The target is a DUF1877 family protein from Alteromonadales.

Target sequence: MISRMSMNGNYLPVTEEDLNKLLDDPDLLSDFLYEEKEEEIIEIDKAWHAIHYTLNERKWEGIEPLFNVVLGGEQISEEDIGYGPARSLLPKQVSEVSNALTKIEEKDFRAKFNSEELIKHDIYPQLWDDNIETLDYVSTFYNDVRSAFIKASDQKMAMILFLN

Starting binder sequence: SDRDKRRRIRIRFAKIEIRYLLEKIMQRAGDNDEEIEEFLEKIEEILEELKNENDDDAEEILKELVDILEDILEELDD

Predicted complex (target, then binder):
């Protein structure tokens, strides 16, 4: 039996045209991510589940637009590219997420963060504690996600989300 | 820079994960597994040597350690 593997969160802003190409031919996705666009991927390490919980107050659930920050989007294909298939958000969905995240600055996120709730709800990777360094870890990556959505929205782009 | 900041916080989290895995391995292996105890002591020495290192080489070493320790823990669970 395989032990729990590392699951890292990733975001890639893409033009709607590139997304449409990938939807038409999903076999292109791996080369697109890892050969063409690798340097543009926003990596948030293992912070994704804590970000989701802090924004939605649910382990795997939520309401749009905040649900779309981490767990939302439409599956691009059935192919598993790490820990499940990649998902996409259309430019309109990116804009709706951006509007919501504009109102949740890093300081606001830090105020919502609650390590006791993360422990109680068994939030991945189950290493949460009250150390300030843990809060810094999650909140820094939250700000990266926030900035990525705001920038993508300003450029009218779609977003690809995946775990690897 | 922002890349340096991200690397430092990933390194810090990797160290937390390594210590968690070491504790689980010791719990599963027990006190009488001399080979595992020697290996874990070497891992602790590496962590001490990297205590203040925050560069790309340190991150790579720590990520490899996480992978190795996860594999060991998986073998002990079988």
């Amino acid at each position: 039996m395989i032990s729990r593997m590392s699951m890292n969160g990733n975001y890639l802003p893409v033009t709607e045209e590139d997304l449409n190409k990938l939807l038409d031919d999903p076999d292109l996705l791996s080369d697109f991510l890892y050969e063409e666009k690798e340097e543009e991927i926003i990596e948030i390490d293992k912070a994704w589940h804590a970000i989701h919980y802090t924004l939605n107050e649910r382990k795997w659930e939520g309401i749009e637009p905040l649900f779309n920050v981490v767990l939302g989007g439409e599956q691009i294909s059935e192919e598993d590219i790490g820990y499940g298939p990649a998902r996409s958000l259309l430019p309109k969905q990116v804009s709706e997420v951006s509007n919501a995240l504009t109102k949740i600055e890093e300081k606001d996120f830090r105020a919502k963060f609650n390590s006791e709730e993360l422990i109680k709800h068994d939030i991945y990777p189950q290493l949460w504690d009250d150390n300030i360094e843990t809060l810094d870890y999650v909140s820094t990556f939250y700000n990266d996600v926030r900035s990525a959505f705001i920038k993508a929205s300003d450029q009218k782009m779609a977003m690809i989300l995946f775990l690897n | 820079s922002d890349r340096d900041k991200r690397r430092r916080i990933r390194i810090r989290f990797a160290k937390i994960e390594i210590r968690y895995l070491l504790e689980k391995i010791m719990q599963r292996a027990g006190d009488n597994d001399e080979e595992i105890e020697e290996f874990l002591e070497k891992i602790e020495e590496i962590l001490e040597e990297l205590k203040n290192e925050n560069d790309d080489d340190a991150e790579e070493i720590l990520k490899e350690l996480v992978d190795i320790l996860e594999d060991i823990l998986e073998e002990l669970d079988d």

All structures and outcomes described here are predictions from a structural model, unverified by experiment.

## Variant 1

Q: The binder's Ile9, on helix 1, rests against the target's Tyr137, Thr140 and Phe141. What follows from changing Ile9 to Phe?

A: The variant comes out behind in the prediction and is dropped. The model cannot place it reliably on the target. A rigid ring may be harder to accommodate against this target helix than an aliphatic side chain.

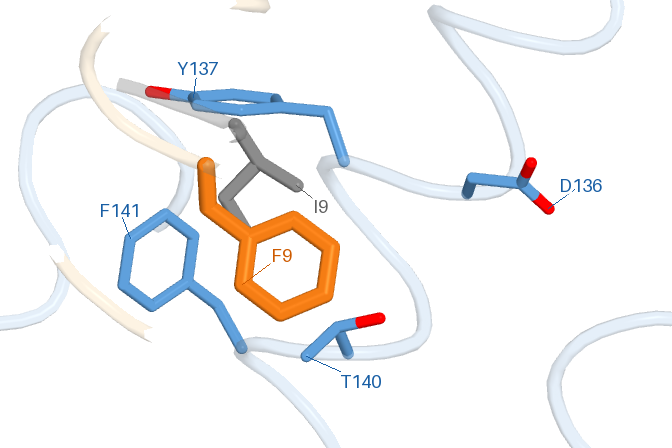
Ile9 to Phe near Tyr137, Thr140 and Phe141, with the old side chain gray, the new one orange and target residues blue. Here and below, any dashes link polar atoms that lie close in one sampled model; the discussion ignores those that don't recur across predictions.

## Variant 2

Q: At that same patch, what about changing the binder's Ile9 to Trp?

A: This is predicted to be deleterious, so Ile9 stays. Again no dependable binding arrangement emerges, perhaps because the indole is too bulky.

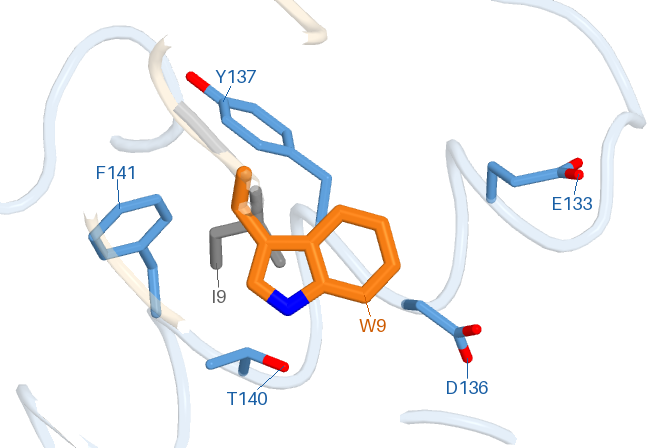
Ile9 to Trp beside the target's Tyr137, Thr140 and Phe141.

## Variant 3

Q: The binder's Glu17, on helix 1, forms a salt bridge with the target's Lys46 and touches its Leu127. How does Glu17 to Asp fare?

A: It scores below the parent sequence and is discarded. Its placement is uncertain. Asp keeps the charge but is one methylene shorter, which may matter while the binder has few other anchors.

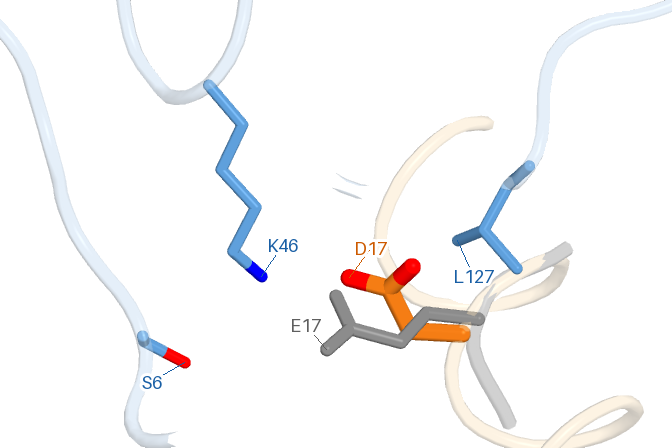
Glu17 to Asp, overlaid on the parent's pose, near the target's Lys46 and Leu127.

## Variant 4

Q: The binder's Ile16, on helix 1, makes no lasting contact with the target. What does Ile16 to Lys do?

A: The modelled interface improves greatly, and this becomes the parent sequence. Lys16 lies along the target's Leu127, hydrogen bonds to that residue's backbone and to Thr134, and forms a salt bridge with Asp129. On helix 3, the binder's Asp71 also pairs with the target's Arg4. Lysine probably suits the site because its hydrocarbon stem covers the leucine while its amine reaches polar partners.

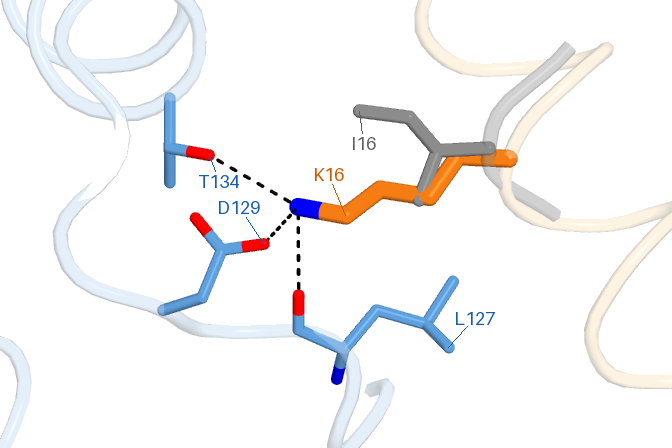
Ile16 to Lys with the target's Leu127, Asp129 and Thr134.

## Variant 5

Q: The binder's Lys16 now engages the target's Leu127, Asp129 and Thr134. What is the effect of Lys16 to Glu?

A: The modelled interface deteriorates, and Lys16 is retained. Glu16 only grazes Leu127, although the binder's Arg12 picks up a hydrogen bond to Thr134. A carboxylate cannot donate lysine's hydrogen bonds and is likely repelled by Asp129.

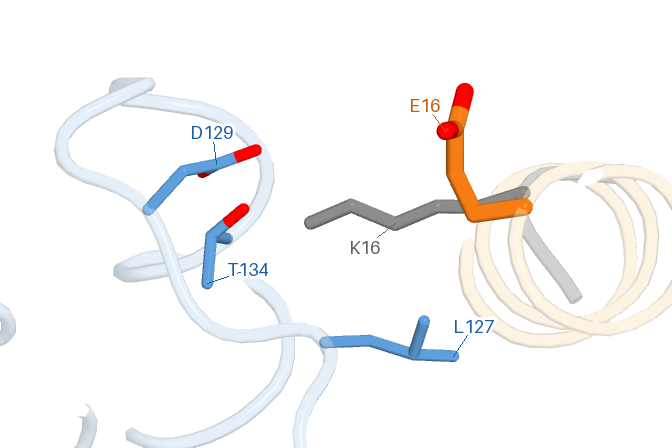
Lys16 to Glu near the target's Leu127, Asp129 and Thr134.

## Variant 6

Q: On binder helix 1, Arg6 touches the target's Phe141 and pairs with Asp144, while Leu21 contacts the target's Met5. What happens with Arg6 to Lys plus Leu21 to Val?

A: The pair comes out far behind in the prediction, and neither change is kept. Lys6 preserves the salt bridge but trades Phe141 for Thr140, and Val21 scarcely reaches Met5. The binder's Arg10 gains contact with Phe141, and its Glu70 a hydrogen bond to the target's Ser6. Poorer packing at either changed position could be responsible.

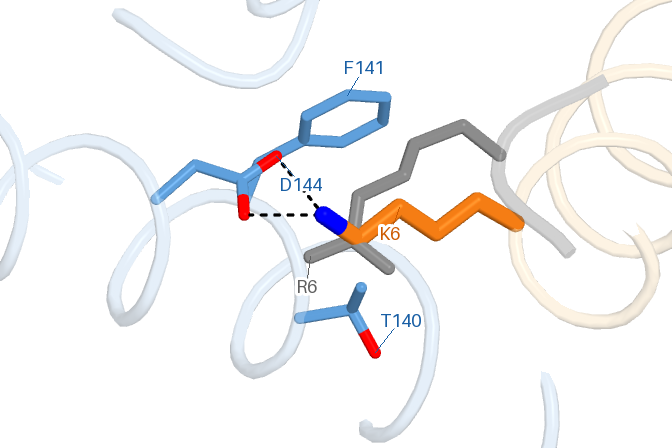
Arg6 to Lys with the target's Thr140, Phe141 and Asp144.

## Variant 7

Q: The binder's Phe13, on helix 1, nestles among the target's Lys46, Pro125, Leu127, Trp128 and Tyr137. What comes of Phe13 to Pro?

A: The change is predicted to be strongly deleterious and is rejected. The model finds no convincing way to dock the variant. Proline removes the ring from a largely hydrophobic pocket and, lacking a backbone NH, probably disrupts the helix too.

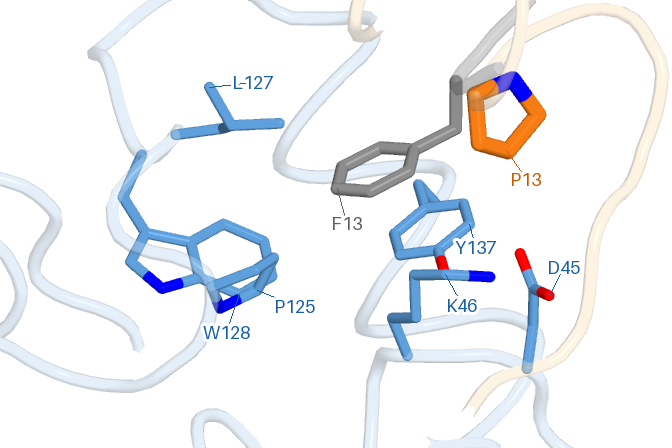
Phe13 to Pro, overlaid on the parent's pose, among the target's Lys46, Pro125, Leu127, Trp128 and Tyr137.

## Variant 8

Q: The binder's Ile9 still sits against the target's Tyr137, Thr140 and Phe141. How does Ile9 to Leu compare?

A: It comes out ahead in the prediction and joins the parent sequence. Leu9 contacts Asp136, Tyr137 and Thr140, while the binder's Arg10 settles against Phe141. Leucine has isoleucine's size but branches farther from the backbone, which may fit this surface better and generally favors a helix.

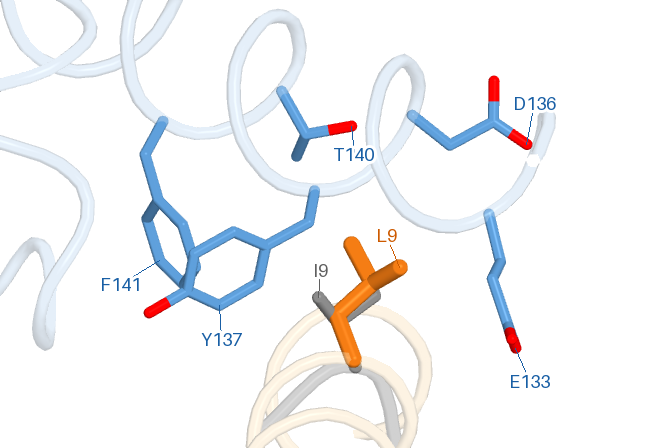
Ile9 to Leu beside the target's Asp136, Tyr137, Thr140 and Phe141.

## Variant 9

Q: The binder's Asp2, at the start of helix 1, has no stable target contact. What does Asp2 to Lys do?

A: The change is predicted to be neutral and is not adopted. Lys2 finds no partner either, so its charge presumably matters little.

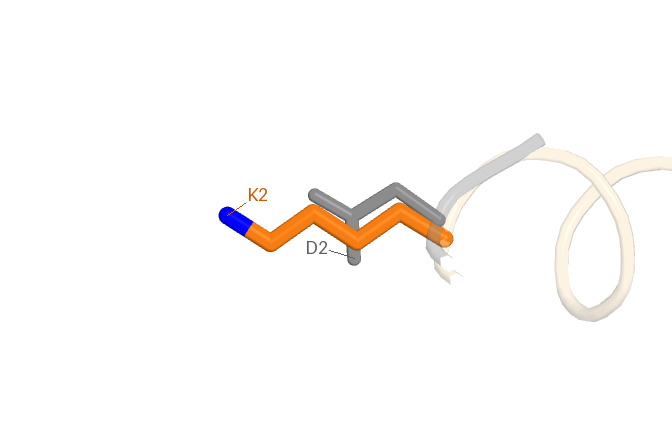
Asp2 to Lys, with no target residue close enough to draw.

## Variant 10

Q: On binder helix 1, Arg12 lies against the target's Glu133 in a salt bridge, and Leu22 has no regular target contact. What about Arg12 to Phe together with Leu22 to Ile?

A: The variant scores above the parent sequence, and both changes carry forward. Phe12 spreads across the target's Asn131, Glu133 and Thr134, while Ile22 stays out of the interface. Broader packing may outweigh losing both the salt bridge and the hydrogen bond from the binder's Lys16 to Thr134, but neither change is tested alone.

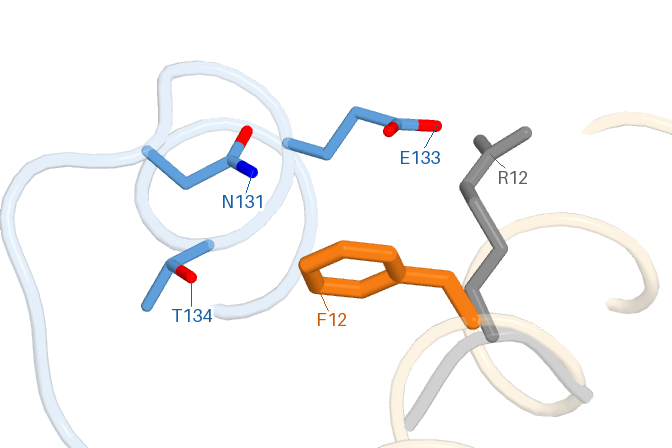
Arg12 to Phe with the target's Asn131, Glu133 and Thr134.

## Variant 11

Q: The binder's Leu9 touches the target's Asp136, Tyr137 and Thr140. Its Glu70, on helix 3, rests on the target's Arg4 and Met5, forming a salt bridge with the former and a hydrogen bond to the latter's backbone. What follows from Leu9 to Phe plus Glu70 to Ala?

A: The modelled interface deteriorates, so the parent sequence stands. Phe9 keeps leucine's partners, but Ala70 holds none of glutamate's. The binder's Lys5 leaves Thr140, Arg10 leaves Phe141, and Phe12 shifts from Asn131 to Tyr137, while its Asp67 gains a hydrogen bond to the target's Ser6. The lost carboxylate, the ring's displacement of its neighbors, or both could be to blame.

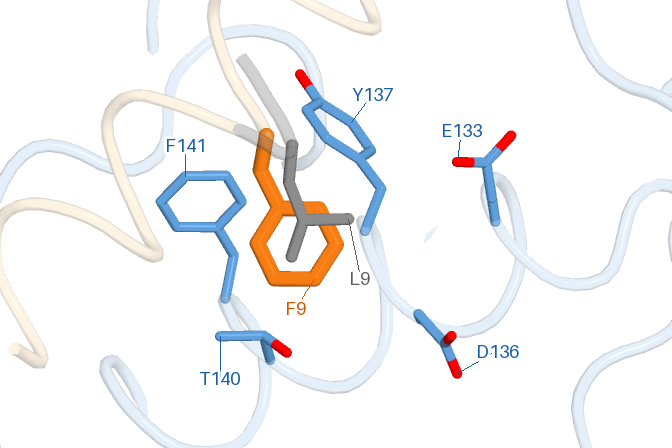
Leu9 to Phe near the target's Asp136, Tyr137 and Thr140.

## Variant 12

Q: The binder's Glu17 now touches the target's Met5 as well as Leu127 and its salt bridge partner Lys46. How does Glu17 to Asp fare in this parent?

A: It comes out about level in the prediction, and Glu17 stays. Asp17 retains the salt bridge and Leu127 contact. However, binder positions 17, 20 and 21 lose touch with Met5, and Glu70 loses its salt bridge to the target's Arg4. Anchors acquired since variant 3 may make the shorter side chain tolerable.

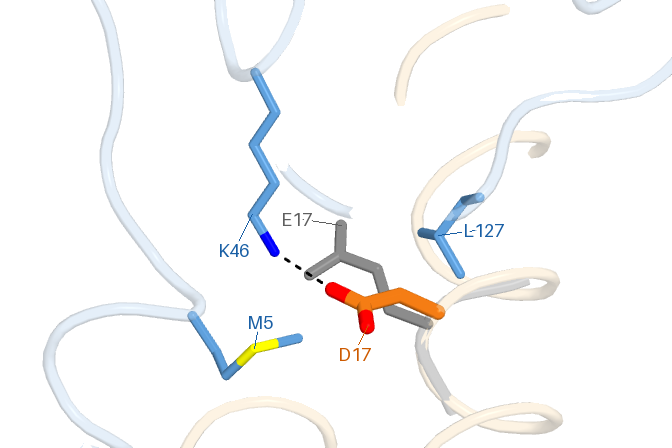
Glu17 to Asp with the target's Met5, Lys46 and Leu127.

## Variant 13

Q: The binder's Asp71, on helix 3, forms a salt bridge with the target's Arg4. What is the effect of Asp71 to Ser?

A: The prediction is essentially unchanged, and the parent sequence remains. Ser71 has no lasting contact, and the binder's Glu70 also lets go of Arg4. These salt bridges may contribute little individually.

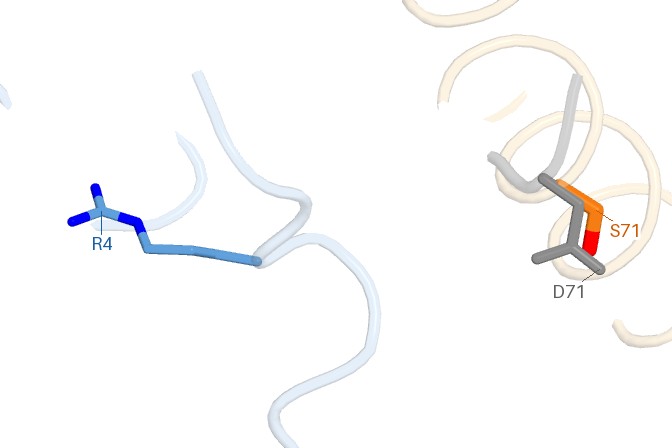
Asp71 to Ser near the target's Arg4.

## Variant 14

Q: The binder's Arg10, on helix 1, lies against the target's Asp45 and Phe141, and its Asp67, on helix 3, brushes the target's Arg4 and Ser6. What happens with Arg10 to Tyr plus Asp67 to Lys?

A: The variant scores far below the parent sequence and is set aside. Tyr10 keeps the same neighbors, Lys67 has no persistent contact, and the binder's Arg6 loses Phe141. These modest shifts hardly explain the drop. Charge might, since one change removes a cation near Asp45 and the other adds one near Arg4.

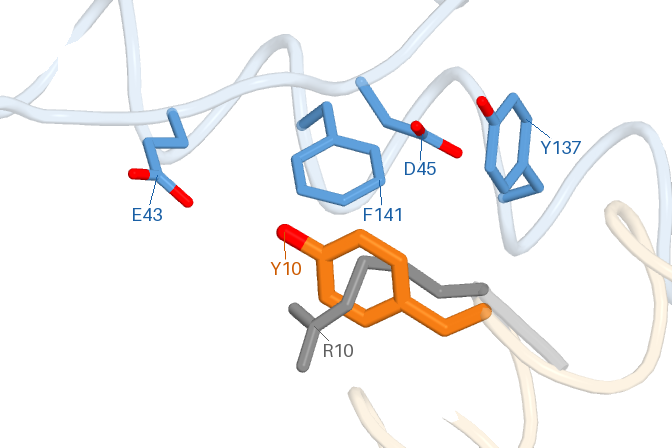
Arg10 to Tyr with the target's Asp45 and Phe141.

## Variant 15

Q: The binder's Glu74, on helix 3, rests against the target's Arg4 in a salt bridge. What does Glu74 to Asp do?

A: It is predicted to be neutral and is not retained. The shorter Asp74 only skims Arg4, suggesting that this salt bridge is dispensable too.

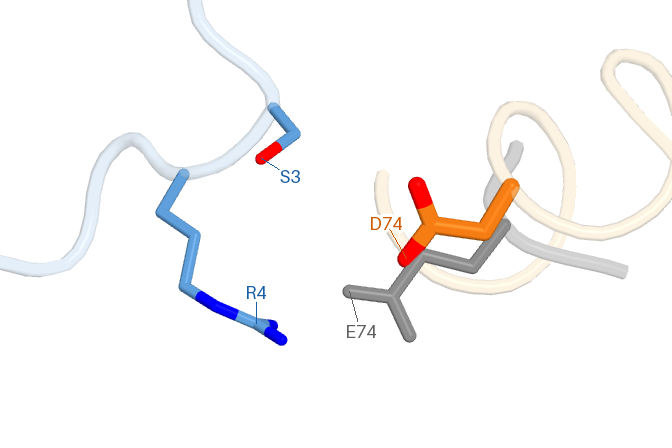
Glu74 to Asp near the target's Ser3 and Arg4.

## What the predictions favor

The best design is variant 10, which carries Leu9, Phe12, Lys16 and Ile22. It comes out far ahead of the starting binder, with a confidently modelled interface.

Final binder sequence: SDRDKRRRLRIFFAKKEIRYLIEKIMQRAGDNDEEIEEFLEKIEEILEELKNENDDDAEEILKELVDILEDILEELDD

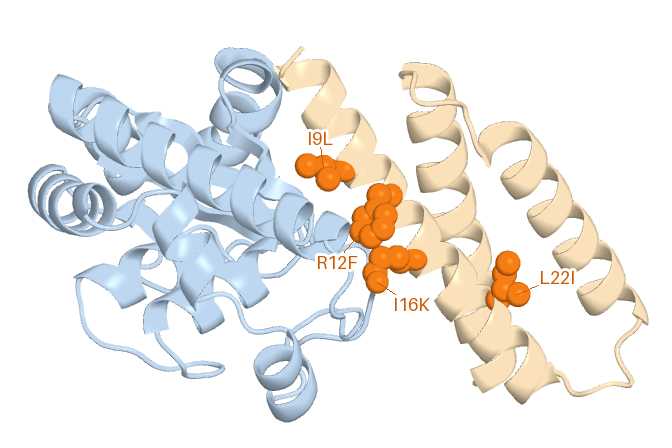
The final complex, with the target pale blue, the binder pale orange and side chains that differ from the start as orange spheres.

Binder helix 1 carries most of the interface. The predictions favor Phe13 in the pocket around the target's Leu127, Trp128 and Tyr137, Lys16 reaching Asp129 and the Leu127 backbone, and aliphatic Leu9 against Tyr137 and Thr140. They also support an acid at binder position 17 for the target's Lys46.

Evidence from paired changes is less direct, but favors the binder's Phe12 over the target's Asn131, Glu133 and Thr134, Arg6 by Asp144, Arg10 by Asp45 and Phe141, and Leu21 against Met5. Acids on helix 3 face the target's Arg4, though Asp71 and Glu74 each tolerate the replacement tried.

In the binder, the predictions argue against aromatic rings at position 9, proline at 13 and an acid at 16. They also disfavor Lys6 with Val21, Tyr10 with Lys67, and Ala70 with Phe9.